The target is a DUF2283 domain-containing protein from Candidatus Pacearchaeota archaeon.

Target sequence: MNKYIRFDFEYDGISDVLSIFDFNKPIKESIEFNEYLNIDLGKNGEIVGLEIFDVSKFLSVLNNDVDKNFFKKLKKVELVQADYRNNWFIAIILYSEDKQIYQQLPPIQKNRYVSPLIEYSSYNN

Starting nanobody, numbered sequentially along the chain: QVQLVESGGRLVQTGGSLRLSCAASGDTSSINWMGWFRQAPGKEREFVAAIWLSDGSTYYADSVAGRFTISRDNAKNTVALQMNSLKPEDTAIYYCAAFANDEEDPFKEYWGQGTQVTVSS

Modelled complex:
């Protein structure tokens, strides 16, 4: 069963970045998942934050009514997670004044992709 | 409503290659991504590969990276999984999946019936 989790958020209209976070949950590590998305993980591997760059462009591909004005009217953000044996699947629910949209993120491979070994060996090359 | 039909599963020898195909039909306008999962006997279903339909980005489980390639056919809602350097541990039922936006279910999932891949030693 999926559980919706409410997050704090901030939209920077100049940079077009949506930040999703929880002030009470420390970030253990961050993943640059792709050019649009950073994922912040807590101590138990749970998602504690997201940074979405060029967010109006990133989300407008599948959502016709998403522009900077939609984000300026944003009132609530929730995340929901589905687990498979080797992956997380995440959806973002964005609630604006007049509408809500659902956006699935790409599948996120569990722990092994971003282990401490990656921090020691691969990043410096 | 979306219907998914897989094809291409069969018996192959270790080191061989196989190409799976999946066609989506019905109301496909809201599909975010399509991909492949597999389930070996006695194990839980696991992710194999996905393609993001909006920009064509691909994602792979570590166990298949470098050996499998997911691609989208220019005939739109068809995806293929090219499987090279097959190993006995790749033996499984392979399921096509599509994930769509839905106002009531953020993970509206569509699944095919599965196609059997058997890799003999």
């Amino acid at each position: 069963m999926n559980k919706y989790i409410r997050f704090d958020f901030e939209y920077d209209g100049i940079s077009d970045v949506l930040s999703i976070f929880d002030f009470n949950k420390p970030i253990k590590e961050s993943i640059e998942f792709n050019e649009y998305l950073n994922i912040d993980l807590g101590k138990n591997g749970e998602i504690v934050g997201l940074e979405i760059f060029d967010v109006s462009k990133f989300l407008s591909v599948l959502n016709n009514d998403v522009d900077k004005n939609f984000f300026k009217k944003l009132k609530k953000v929730e995340l929901v997670q589905a687990d498979y044996r080797n992956n997380w699947f995440i959806a973002i629910i964005l609630y604006s004044e007049d509408k809500q949209i659902y956006q699935q993120l790409p599948p996120i491979q569990k722990n092994r992709y971003v282990s401490p070994l990656i921090e020691y060996s691969s990043y410096n090359n | 409503q979306v219907q998914l039909v897989e094809s291409g599963g069969r018996l192959v020898q270790t080191g061989g290659s196989l190409r799976l195909s999946c066609a989506a039909s019905g109301d496909t306008s809201s599909i975010n991504w399509m991909g492949w999962f597999r389930q070996a006997p006695g194990k839980e279903r696991e992710f194999v590969a996905a393609i993001w339909l909006s920009d064509g980005s691909t994602y792979y489980a570590d166990s298949v990276a470098g050996r499998f390639t997911i691609s989208r056919d220019n005939a739109k809602n068809t995806v293929a999984l090219q499987m090279n350097s097959l190993k006995p541990e790749d033996t499984a039922i392979y399921y096509c999946a599509a994930f769509a936006n839905d106002e009531e279910d953020p993970f509206k999932e569509y699944w095919g019936q599965g196609t059997q891949v058997t890799v003999s030693s």

All structures and outcomes here come from a computational model: they are plausible, but none has been measured.

Trial 1 mutates the binder with Ser54→Asp + Tyr59→His + Pro106→Lys, and scores far below the starting design, our first parent sequence. In the parent, CDR2 residue Ser54 rests on target Val61, and Tyr59 lies against target Phe33, Pro106 and Pro107. The binder's own Pro106, in CDR3, nestles among target Tyr4, Val80 and Tyr102. Charges and a smaller ring may suit these largely nonpolar surfaces poorly, but the model finds no reliable binding pose to inspect.

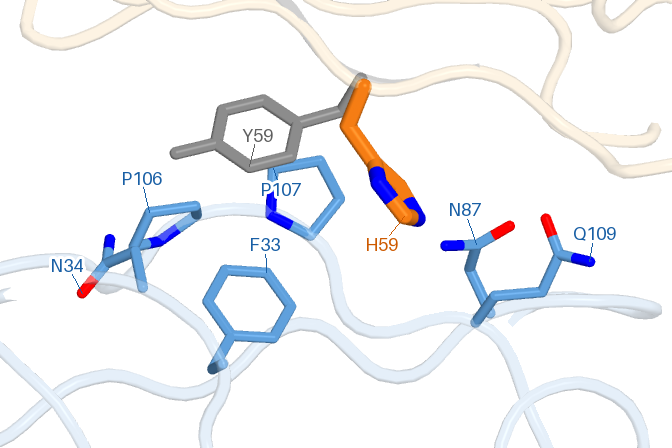
Tyr59→His overlaid on the parent's pose near target Phe33, Pro106 and Pro107, with the old side chain gray, the new one orange and target residues blue. Each close-up shows one of several predicted models, with close polar atoms joined by dashes; a bond that most other predictions lack is treated as absent in the text.

In trial 2, Ala50→Pro + Ser54→Asp + Pro106→His is predicted to be very harmful, and the model cannot place the binder with confidence. Binder Ala50 only grazes target Pro107, but proline there removes a backbone NH and could distort the strand. Histidine at binder position 106 gives up a compact, rigid ring for a larger polar one. Any of the three mutations could be responsible.

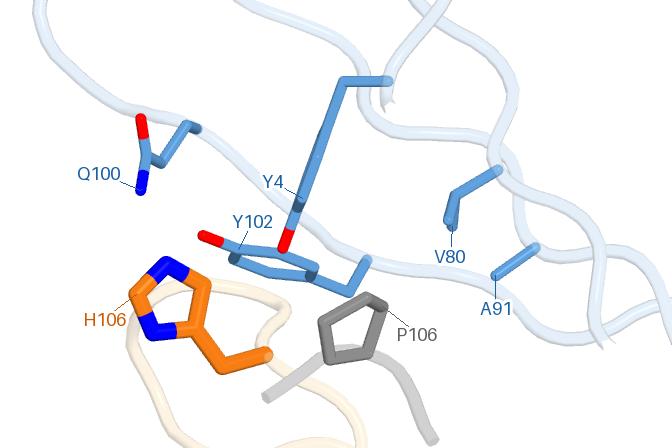
Pro106→His overlaid on the parent's pose, near target Tyr4, Val80 and Tyr102.

Trial 3, Asn32→Gly + Phe107→Leu + Lys108→Asp, scores above the parent sequence and replaces it. In CDR3, Leu107 keeps phenylalanine's contacts with target Val80, Gln81, Ala82, Phe89, Ile90 and Ala91, and adds Gln104, so this hydrophobic patch evidently does not require an aromatic ring. In CDR1, Gly32 gives up asparagine's packing against target Leu62 and Gln104, while CDR3's Asp108 makes no lasting contact.

Nearby, binder Trp33 trades its earlier hydrogen bond to target Gln104 for backbone-mediated bonds with Gln104 and Leu105. It also packs against Leu105 as binder Trp52 leaves target Leu105 and Pro106. This rearrangement may contribute to the gain.

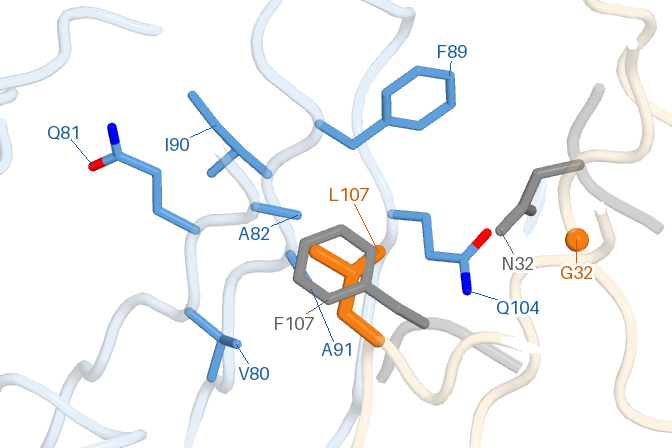
Phe107→Leu and Asn32→Gly, with target Val80, Phe89, Ala91 and Gln104.

With Ser54→Asp + Phe99→Leu + Leu107→Asn, trial 4 falls far below the parent sequence and yields no dependable pose. In the parent, CDR3 residue Phe99 packs against target Tyr84 and Phe89, an aromatic surface that leucine may cover less well. Asn107 would put a polar amide on a hydrophobic patch, at a likely cost in lost hydration.

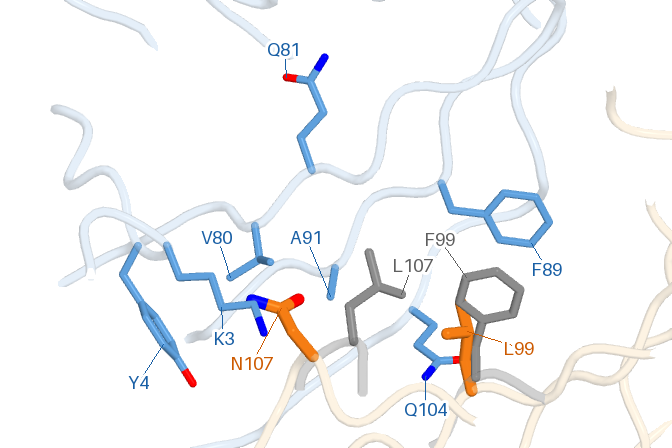
Leu107→Asn and Phe99→Leu overlaid on the parent's pose, near target Val80, Phe89 and Gln104.

Trial 5 tries Gly32→Asn + Phe99→Gln + Asn101→Phe, which is expected to hurt badly. No convincing complex emerges. Asn32 was tolerated in the starting design, so suspicion falls on CDR3. There glutamine removes the ring facing target Tyr84 and Phe89, and phenylalanine adds bulk where binder Asn101 meets target Tyr102.

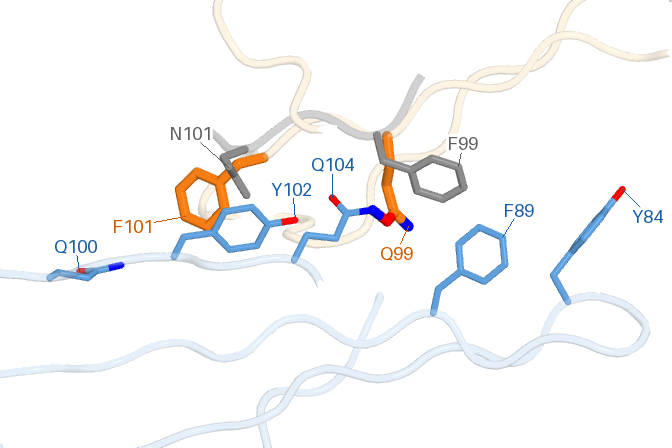
Phe99→Gln and Asn101→Phe, with target Tyr84, Phe89 and Tyr102.

For trial 6, Tyr59→Ala + Asp102→Gly + Leu107→Phe, the prediction is again very harmful, with the binder's placement uncertain. Phe107 fitted the starting design, and binder Asp102 only brushes target Tyr102. Stripping the Tyr59 ring from target Phe33, Pro106 and Pro107 is a likelier cause, although glycine could also loosen CDR3.

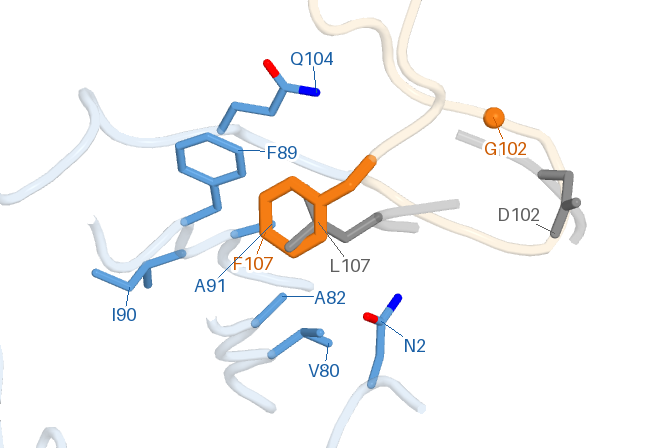
Leu107→Phe and Asp102→Gly, with target Val80, Phe89 and Ala91.

Tyr59→His + Asp105→Phe + Pro106→Val, in trial 7, scores far below the parent sequence and leaves the pose unresolved. In the parent, binder Asp105 shares a backbone hydrogen bond with target Tyr4, and binder Pro106 touches target Tyr4, Val80, Ala91, Ile93 and Tyr102. Valine is nonpolar too, but lacks proline's backbone constraint. A reshaped CDR3, the smaller ring at position 59, or both could explain the drop.

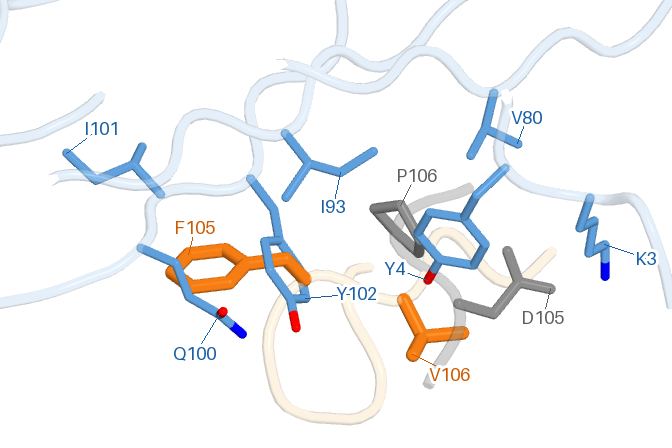
Pro106→Val and Asp105→Phe overlaid on the parent's pose, near target Tyr4, Val80 and Tyr102.

Trial 8 introduces Gly32→Val + Asp102→Asn + Leu107→Ala and is expected to hurt severely, with no trustworthy pose. Binder Gly32 and Asp102 make only glancing contacts in the parent, whereas Leu107 sits firmly on the target's strands. Alanine probably leaves that patch underfilled, though valine might also crowd CDR1.

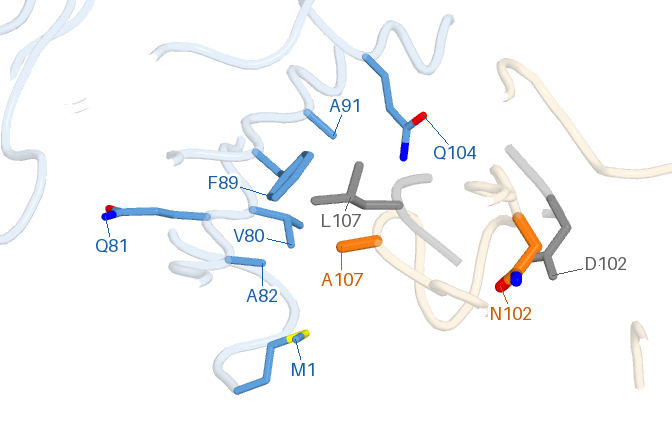
Leu107→Ala and Asp102→Asn, with target Val80, Ala82 and Phe89.

In trial 9, Asp55→Glu + Phe99→Tyr scores below the parent sequence. Glu55, in CDR2, skims target Val61 just as aspartate did. Tyr99 keeps the packing on target Tyr84 and Phe89 and the backbone bond to Gln104, and adds a hydrogen bond to Tyr84. Binder Glu103 also gains contact with target Tyr102. These contacts do not explain the decline, and they show that an extra hydrogen bond need not improve a design.

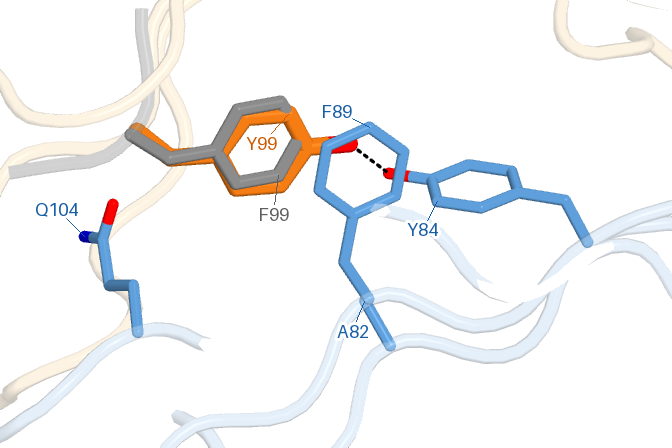
Phe99→Tyr, with target Ala82, Tyr84, Phe89 and Gln104.

Trial 10, Trp33→Leu + Ser54→Glu, is predicted to be very harmful, and the model settles on no clear pose. In the parent, binder Trp33 spans target Phe89 and the stretch from Gln104 to Pro107, hydrogen-bonding with Gln104 and Leu105. Leucine offers neither the broad indole surface nor its NH donor. Binder Ser54, by comparison, hardly reaches target Leu62.

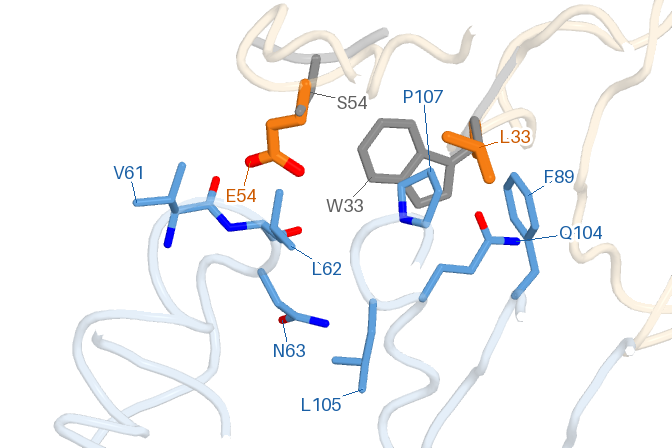
Trp33→Leu and Ser54→Glu overlaid on the parent's pose, near target Leu62, Phe89 and Gln104.

Trial 11 pairs Trp52→Tyr + Ser54→Glu, is expected to help, and becomes the parent sequence. In CDR2, Tyr52 retains tryptophan's packing on target Leu62 and exchanges contact with Gln104 for a hydrogen bond to Gln103. The longer Glu54 reaches target Asn63. These gains apparently outweigh two lost backbone bonds, from binder Glu103 to target Tyr102 and from binder Asp105 to target Tyr4. Since Glu54 is tolerated here, Trp33→Leu is the likelier cause of the drop in trial 10.

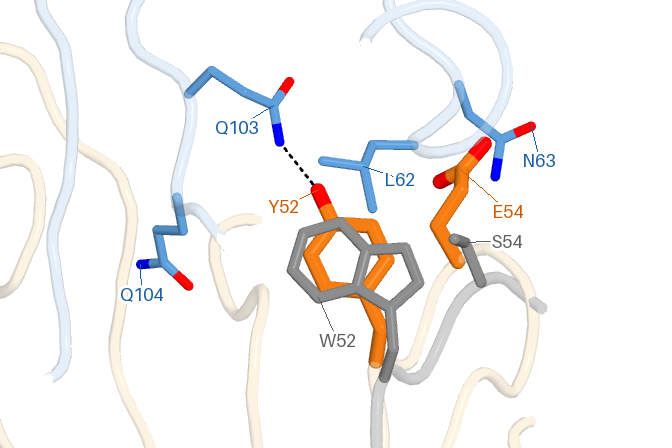
Trp52→Tyr and Ser54→Glu, with target Leu62, Asn63, Gln103 and Gln104.

Asp55→Asn + Asp102→Thr + Glu109→Thr, in trial 12, scores above the parent sequence and is carried forward. Where aspartate only grazed the target's helix, Asn55 hydrogen-bonds to the backbone of Val61, plausibly because its amide can donate to a carbonyl and a carboxylate cannot. Binder Tyr52 gains a bond to the backbone of target Leu62. In CDR3, Thr102 stays off the target like its predecessor, and Thr109 loses glutamate's hydrogen bond to target Tyr84. The helix contacts may explain the gain, but so might shedding three negative charges.

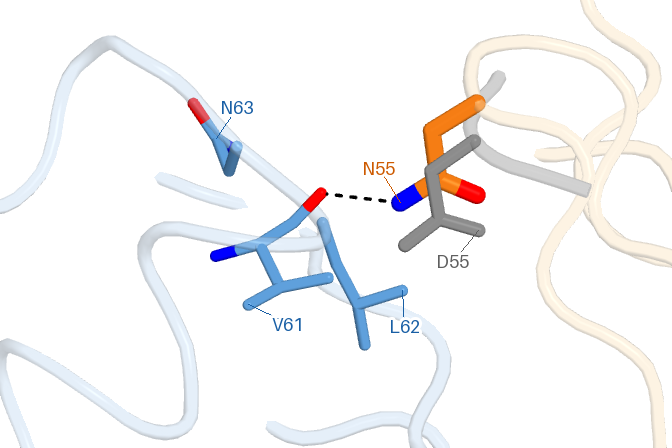
Asp55→Asn, with target Val61, Leu62 and Asn63.

Trial 13 applies Tyr52→Asn + Ser57→Ala + Asp105→Asn and lands far below the parent sequence. The short Asn52 loses tyrosine's packing on target Leu62 and its hydrogen bonds to Leu62 and Gln103. Ala57 drops a faint contact with target Val61. Asn105 only brushes target Asn2, Tyr4 and Val80, whereas the parent's aspartate packs against and hydrogen-bonds to Asn2. Both CDR2 and CDR3 therefore seem to loosen their hold.

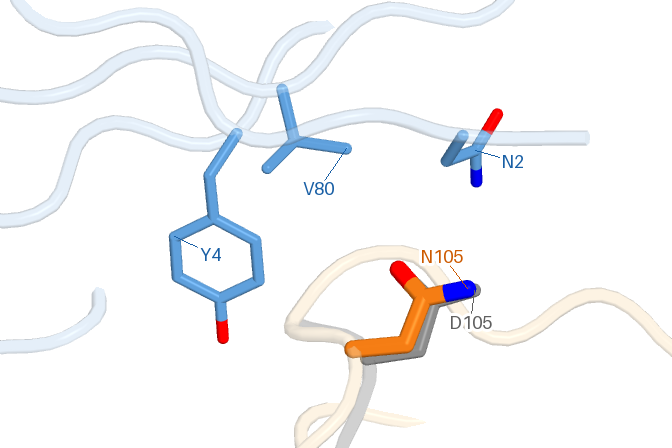
Asp105→Asn, with target Asn2, Tyr4 and Val80.

In trial 14, Trp33→Asn + Tyr52→Asn + Asp105→Asn is expected to hurt greatly. Two of these mutations recur from trial 13, and the third removes the indole lying across target Phe89 and Gln104 to Pro107. No credible pose remains, suggesting that small amides cannot stand in for these broad rings.

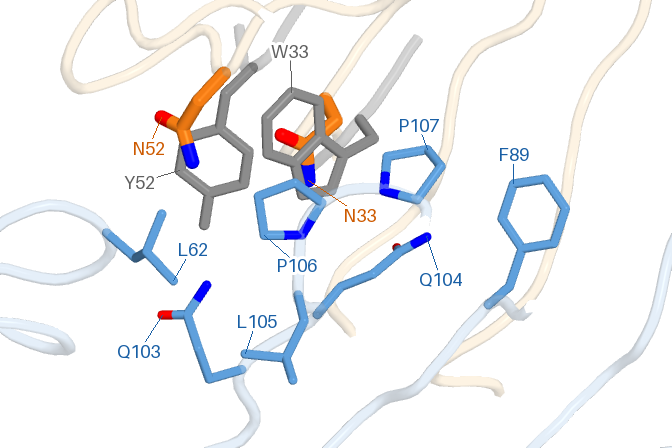
Trp33→Asn and Tyr52→Asn, with target Leu62, Phe89, Gln103 and Gln104.

Trial 15, Trp33→Arg + Glu103→Ile + Glu104→Trp, is predicted to be very harmful, with no well-defined complex. Arginine is large and donates hydrogen bonds, but it brings a charge to the mostly nonpolar surface that binder Trp33 covers. The two CDR3 glutamates only graze target Tyr4, though hydrophobic replacements could alter the loop's shape.

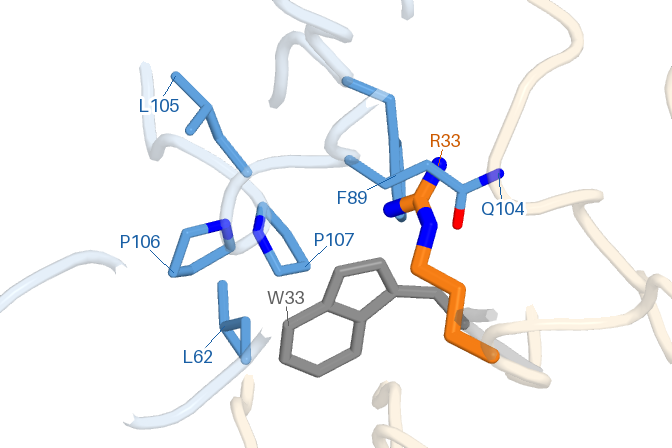
Trp33→Arg overlaid on the parent's pose, near target Phe89, Gln104, Leu105 and Pro107.

The best design overall comes from trial 12 and carries Asn32→Gly + Trp52→Tyr + Ser54→Glu + Asp55→Asn + Asp102→Thr + Phe107→Leu + Lys108→Asp + Glu109→Thr. It scores far above the starting design, and its predicted interface is moderately confident.

Final sequence: QVQLVESGGRLVQTGGSLRLSCAASGDTSSIGWMGWFRQAPGKEREFVAAIYLENGSTYYADSVAGRFTISRDNAKNTVALQMNSLKPEDTAIYYCAAFANTEEDPLDTYWGQGTQVTVSS

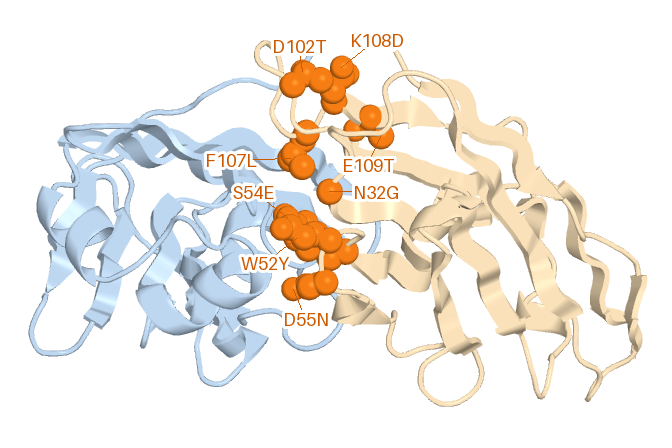
The final complex, with the target pale blue, the binder pale orange and side chains that differ from the start shown as orange spheres.

The predictions favor a binder that covers the target's nonpolar strands and proline-rich loop. That means tryptophan at binder position 33, tyrosine at 59, phenylalanine at 99, proline at 106 and a sizeable hydrophobic residue, such as leucine, at 107. The framework contributes too, though it was never varied: binder Phe37, Phe47 and Trp111 pack around target Tyr84 and Phe89, and binder Glu46 forms a salt bridge with target Arg85.

At the edges, the predictions favor well-placed polar groups. Binder Tyr52 and Asn55 hydrogen-bond to the backbone of the target's helix, and binder Asp105 engages target Asn2. They disfavor designs that shrink the central side chains, make them polar or charged, or replace binder Pro106. Every design with Asp54 also fares badly, although Glu54 is accepted. Because mutations always arrive in groups, each preference is an inference from combined changes.